# Reshaping a minibinder against a bacterial acyl-CoA thioesterase

A leucine sits one residue from the end of this bacterial acyl-CoA thioesterase chain, and all three helices of a 71-residue minibinder converge on it. Around it lie nonpolar strand residues, a pair of methionines and a basic loop. Every structure here is computed, and every verdict on binding rests on a prediction of the interface rather than a measurement.

Target sequence: MSVKTKSNISHDVHSISEMSNNSSYAKLLGLKVIEVSKGKARISLKLKQELLNPSKAPHGGAILSLADHTCGTAAMTLGPCVGGQFSVNFISSPKIDEDIVAEAWVIHNGRKTRIIEVEVKDQSDRLVAKGTAVGIVLE

Starting binder: SDRRERELEENFGGFNEAQLENIYEQLVWLYGFYLKQAKERGDEEAIRRVRRTFRRAFRALFKVLARVRAQ

Backbone model:
């Protein structure tokens, strides 16, 4: 069942999950892939001291990076695209020393564009950030 | 030029030179990633499809970039 959901340029979900989890940027930030499926991804940010702002909350740039990486991972499961635009709103501050999780899903997979929504939540399921990415479909 | 190439030209046409150069870098990386995966599987159909898809994307990108640089 899992092998039949490929795009015209096929990379299976496992290959994309492996690339996403093992990229040098993911290792630098401590991003860990939780789940990748067709049109969807969940990734956690493991908080390191280097990723905290002076008030000891996750740096806004780290939250943005988590959201962007998760959108890109979800988008690639449906075929090659390049990123064109990404917007994020920061909704609430997560607790100090708490991991945060992004979940992204493709809401539109058209001929020309792919649109991805992402939510970042803390361990209490509180919304930390919400965003939208627009990719240009290459296939 | 086919219809798909023109569609890509339209999408790329909304970007300035710096954005187009970034898109070029994304295309190069993606091409390498997908081509490597297809070759490792020995999937000749996938290799042809990757080459066709990215050749089309590069052609569209270079047409738009040339127009932007000429202005």

Each round changes the binder, working from the best design so far.

## Round 1: L30Q, F33W, A46E

On binder helix 2, L30 and F33 share target M76, and F33 also reaches target M19; A46 on helix 3 has no steady partner. The modelled interaction gets stronger, and all three changes are kept. Q30 hydrogen-bonds to the backbone of target C81, W33 stays on M19, and E46 meets target I9 and the S10 backbone. The new backbone bonds may explain the gain, though no change is tested alone.

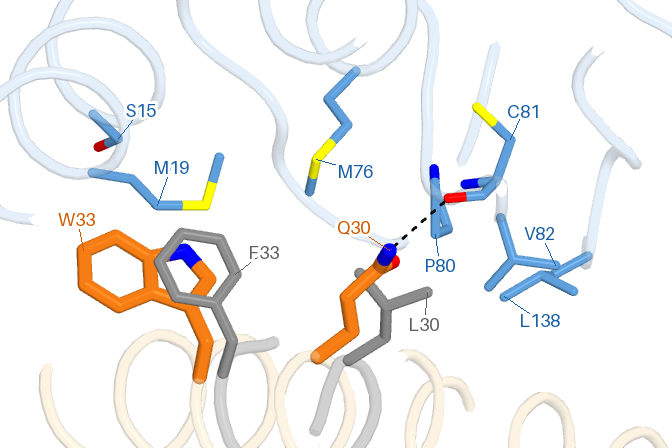
L30Q and F33W, with old side chains gray, new ones orange, and target residues including M19, M76 and C81 blue. In every panel, a dashed line is a polar contact in that particular model; the text goes by what most predictions agree on, which may be fewer bonds.

## Round 2: R49A, T53V, L65M

On helix 3, R49 forms a salt bridge with target E139, T53 lies against target I9, L138 and E139, and L65 makes no lasting contact. Predicted binding is essentially unchanged, so the set is dropped. V53 keeps the threonine's neighbours, while A49 touches only target N8, suggesting that the salt bridge is dispensable.

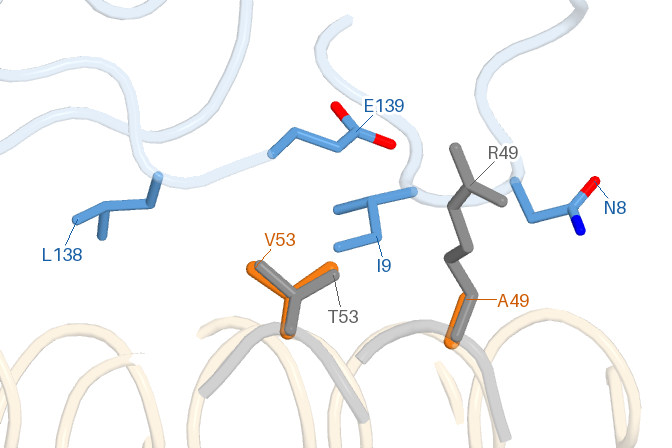
T53V and R49A beside target N8, I9, L138 and E139.

## Round 3: R4V, Y34V

R4 on helix 1 bonds to the target backbone at V137 and E139, while Y34 on helix 2 spans target I9, M76 and P80. The pair is computed to be strongly unfavorable and is discarded. V4 merely rests on E139, and V34 grazes I9. Valine's side chain is short and cannot hydrogen-bond, so either change could be responsible.

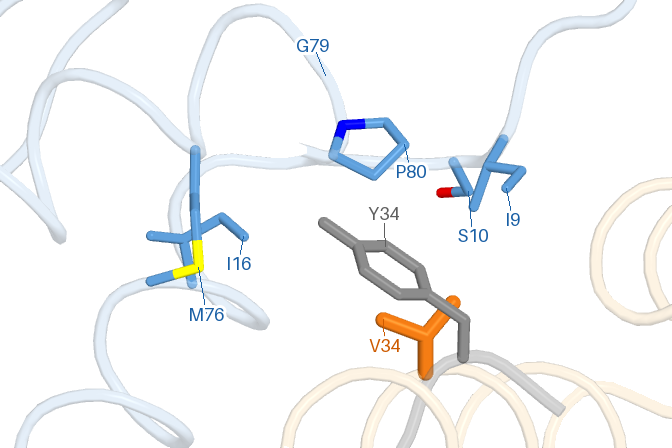
Y34V among target I9, M76 and P80.

## Round 4: L8I, F54L

L8 on helix 1 brushes target I136 through L138, and F54 on helix 3 leans on L138. These changes are predicted to diminish binding and are not kept. I8 settles against L138, but L54 hardly reaches it and binder L27 loses it. Poorer coverage of that leucine is a plausible cause.

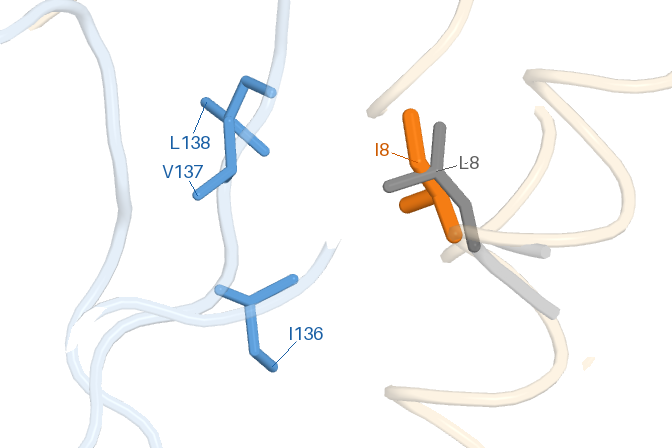
L8I alongside target I136, V137 and L138.

## Round 5: E7Q, N11W, E46Y, R49T

On helix 1, E7 pairs with target R111 and N11 bonds to the backbone of target K112. Binder E46 and R49 hold target S10 and E139, respectively. The modelled interaction gets much weaker, and the set is rejected. All four polar links disappear, which W11 lying on target K112 and I136 apparently cannot offset.

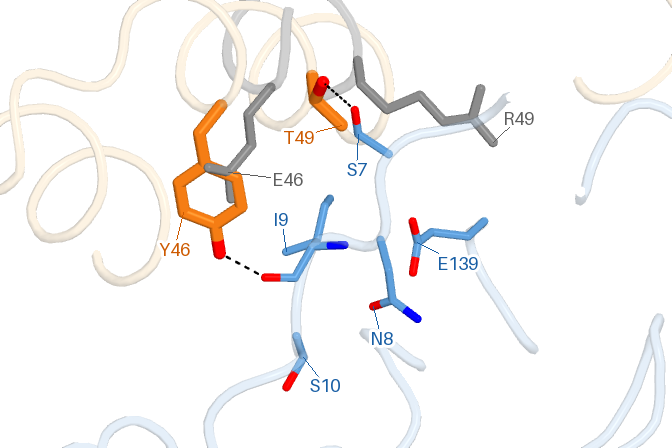
R49T and E46Y near target I9, S10 and E139.

## Round 6: E7W, W33Y, Y34M, R41Q

Binder E7 bridges to target R111; along helix 2, W33 covers target M19, Y34 meets target I9, M76 and P80, and R41 skims target S10 and D12. Predicted binding diminishes sharply, so nothing carries forward. Y33 gains bonds to the target backbone, but W7 loses the salt bridge, M34 keeps only P80, and Q41 is free. The lost charge pair, shared with round 5, is one suspect.

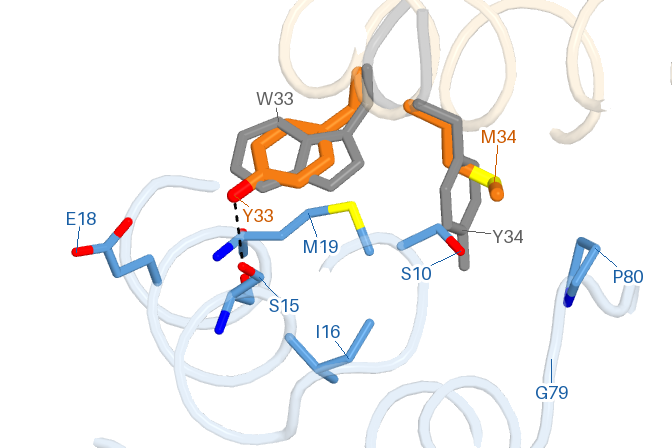
Y34M and W33Y with target S15, M19 and P80.

## Round 7: Q26E, R49S

Q26 on helix 2 touches target V82 and bonds to the G83 backbone, while R49 pairs with target E139. The computed effect is neutral, and the best design so far stands. E26 preserves the glutamine's contacts, and S49 bonds to target N8. Again the arginine looks optional.

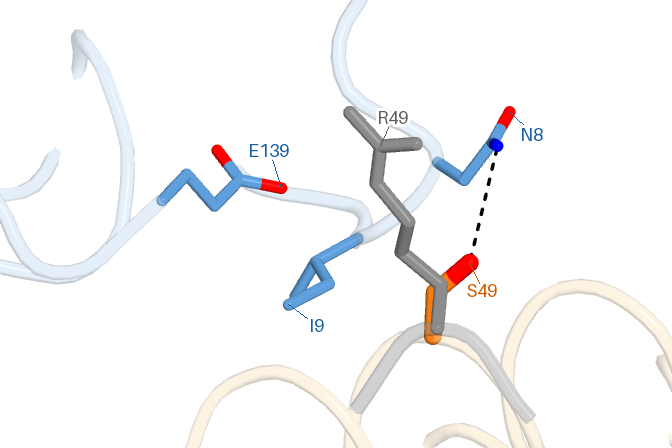
R49S next to target N8, I9 and E139.

## Round 8: N11A, W33F

Binder N11 contacts target I136 and the K112 backbone, and W33 sits on target M19. The modelled interaction holds about level, and neither change is adopted. A11 keeps I136 but loses the hydrogen bond, while F33 spreads over target S15, I16, M19 and M76. Both may be harmless, or a loss and a gain may cancel.

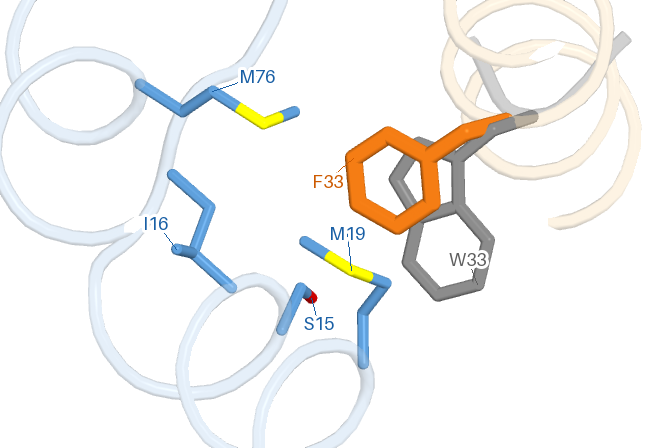
W33F facing target S15, I16, M19 and M76.

## Round 9: R4S, L8I, F54L

The round 4 changes around target L138 return, joined by one at binder R4, which bonds to the target backbone at V137 and E139. The combination is computed to be highly unfavorable and is set aside. S4 has no steady contact, and binder N11 lets go of target K112 and I136. Since the drop exceeds that of round 4, R4 probably helps anchor helix 1.

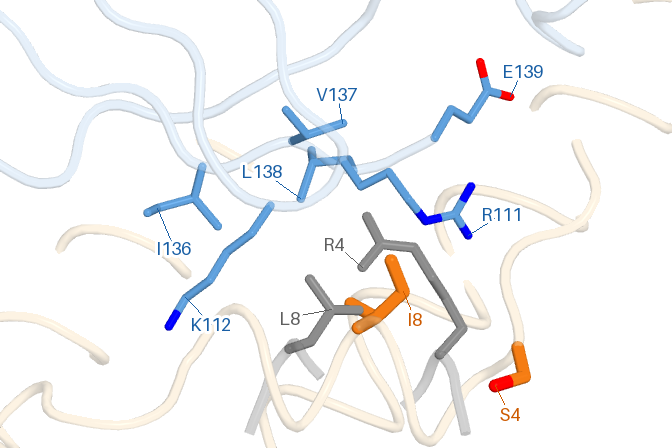
R4S and L8I near target R111, K112, L138 and E139.

## Round 10: R4K, N22D, Y34L, R49A

Binder R4 and R49 both engage target E139, Y34 contacts target I9, M76 and P80, and N22 on helix 2 has no partner. Together the changes are predicted to boost binding, giving a new best design so far. K4 bonds to the target backbone at R111 and E139 and lies along L138. L34 meets target I9 and M19, A49 touches target N8, and D22 stays free. Lysine preserves reach and charge, and leucine may suit the methionine surface, but their contributions cannot be separated.

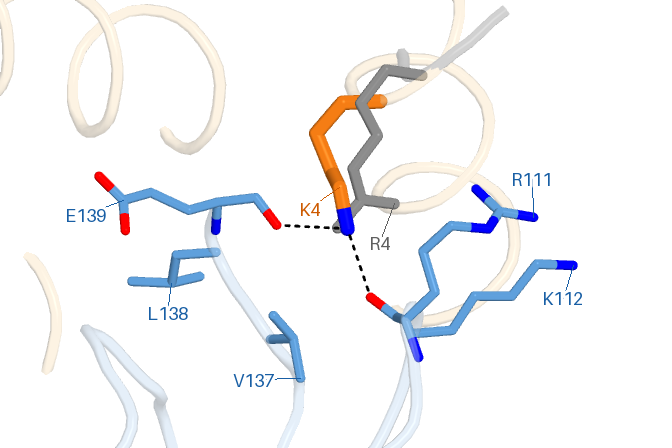
R4K with target R111, V137, L138 and E139.

## Round 11: Q26N, L27F

On helix 2, Q26 bonds to the backbone of target G83, and L27 sits against target V82 and L138. The modelled interaction becomes far weaker, and both are discarded. N26, one methylene shorter, loses its contacts, whereas F27 retains both neighbours. Lost reach seems likely, since the full-length glutamate was tolerated at 26, though the ring's bulk may also matter.

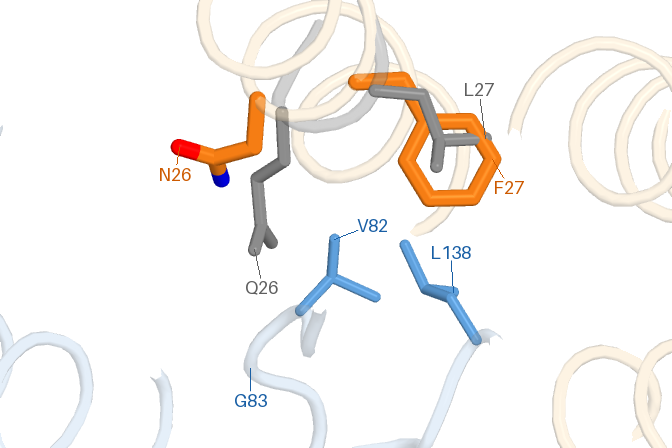
L27F and Q26N against target V82, G83 and L138.

## Round 12: E7G, I23M, L27Q, T53I

Binder E7 pairs with target R111, I23 on helix 2 grazes the target strands, L27 covers target V82 and L138, and T53 meets target I9, L138 and E139. A large loss of binding is predicted, and the set is dropped. M23 and I53 gain contacts, but G7 has none and Q27 only skims its partners. Likely costs are the missing salt bridge, glycine loosening the helix, and an amide facing a nonpolar patch.

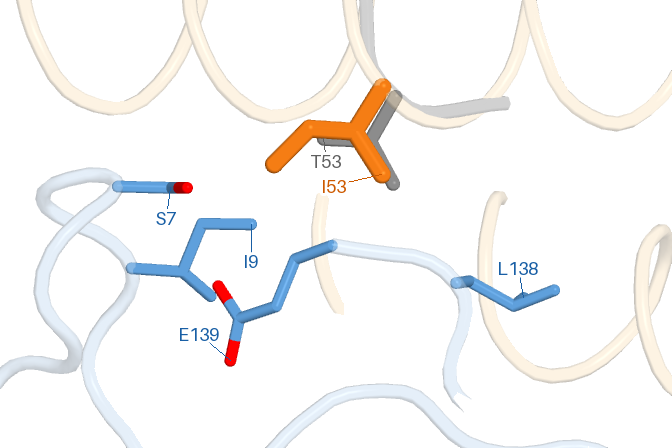
T53I among target S7, I9, L138 and E139.

## Round 13: F15Y, F54Y

F15, in the loop after helix 1, rests on target G84, Q85 and I136, while F54 touches target L138. Adding the two hydroxyls is computed to be favorable, and both are kept. Y15 retains G84 and I136, and Y54 reaches target P80 as well as L138. Neither shows a hydrogen bond to the target, so improved packing is only a tentative explanation.

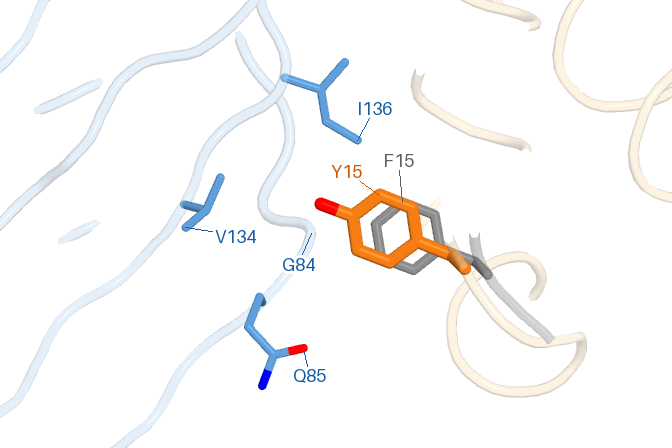
F15Y beside target G84, Q85, V134 and I136.

## Round 14: Y15N, Q30H, E45V, E46Q

Binder Y15 covers target G84 and I136, Q30 bonds to the backbone of target C81, and E45 and E46 on helix 3 bond to target N8 and S10. The modelled interaction weakens, so the best design so far stays. N15 and V45 make only glancing contact, H30 loses the C81 bond, and Q46 keeps the S10 backbone bond. Several losses probably add up.

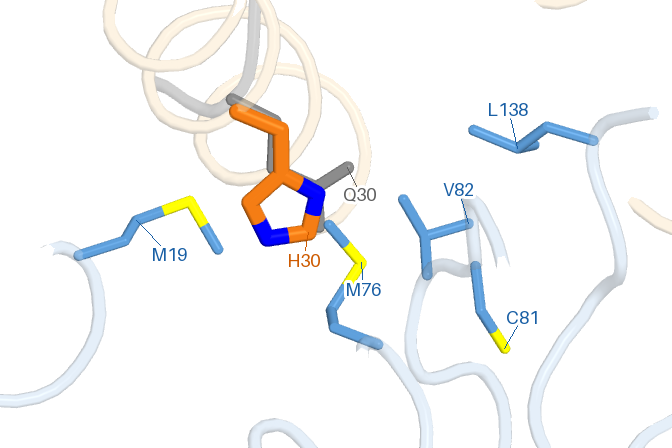
Q30H near target M19, M76 and C81.

## Round 15: N11I, L34I

Binder N11 touches target I136 and the K112 backbone, while L34 lies against target I9 and M19. Predicted binding hardly moves, and the pair is not retained. I11 keeps only I136, and I34 only M19. Together with round 8, this suggests that the asparagine's hydrogen bond adds little.

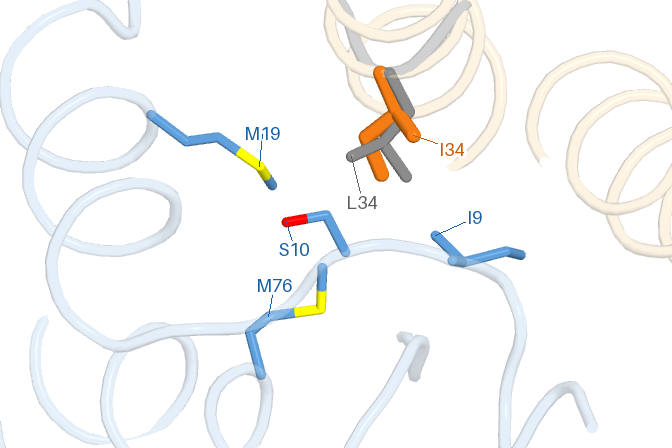
L34I with target I9, M19 and M76.

## Round 16: E46I, R56E

On helix 3, E46 hydrogen-bonds to target S10, and R56 to the backbone of target L138. The changes are predicted to diminish binding and are rejected. I46 touches target N8 instead, E56 has no partner, and binder T53 slips off target I9 and E139. Either lost link could matter, and E56 may also be repelled by the acidic E139.

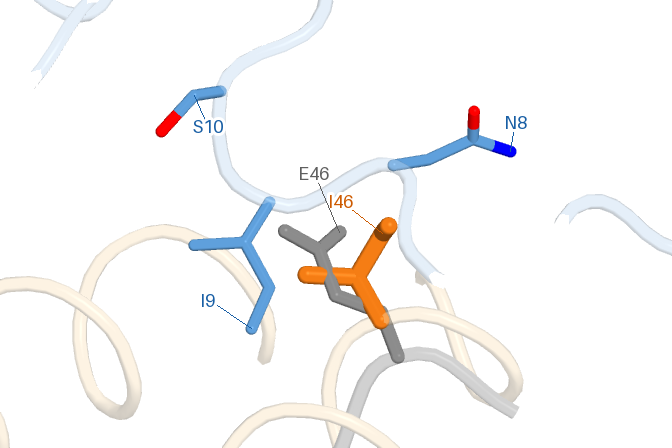
E46I beside target N8, I9 and S10.

## The resulting design and what the target wants

The overall best comes from round 13 and carries R4K, F15Y, N22D, L30Q, F33W, Y34L, A46E, R49A and F54Y. Its modelled interaction is much stronger than the starting design's, and its interface is predicted with confidence.

Final binder: SDRKERELEENFGGYNEAQLEDIYEQLVWQYGWLLKQAKERGDEEEIRAVRRTYRRAFRALFKVLARVRAQ

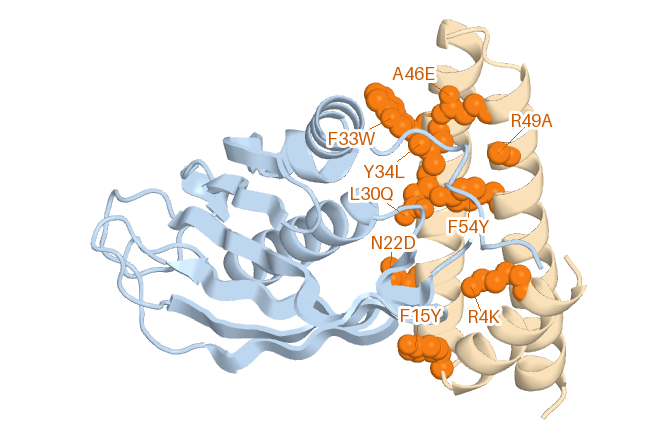
The final complex, with the target pale blue, the binder pale orange and the changed side chains as orange spheres.

The predictions favor a well-covered nonpolar centre: binder L8, L27 and an aromatic residue at 54 around target L138, and rings at binder 12 and 15 over target I136. Target M19 is covered by binder W29, an aromatic residue at 33, and leucine or isoleucine at 34.

Around that centre, they favor polar side chains long enough to reach the target backbone. These are lysine or arginine at binder 4 for the target's C-terminal stretch, glutamine or glutamate at 26 for target G83, Q30 for target C81, E46 for target S10, and R56 for target L138. Binder E7 supplies the charge partner for target R111, and every set that removes it is computed to be strongly unfavorable. Binder positions 11 and 49 appear more forgiving.

Because the changes come in groups, these preferences are inferences. The predictions argue against shortening binder 4 or 26, removing the acid at 7, placing a bulky or polar residue at 27, or trading the polar anchors for extra nonpolar contact.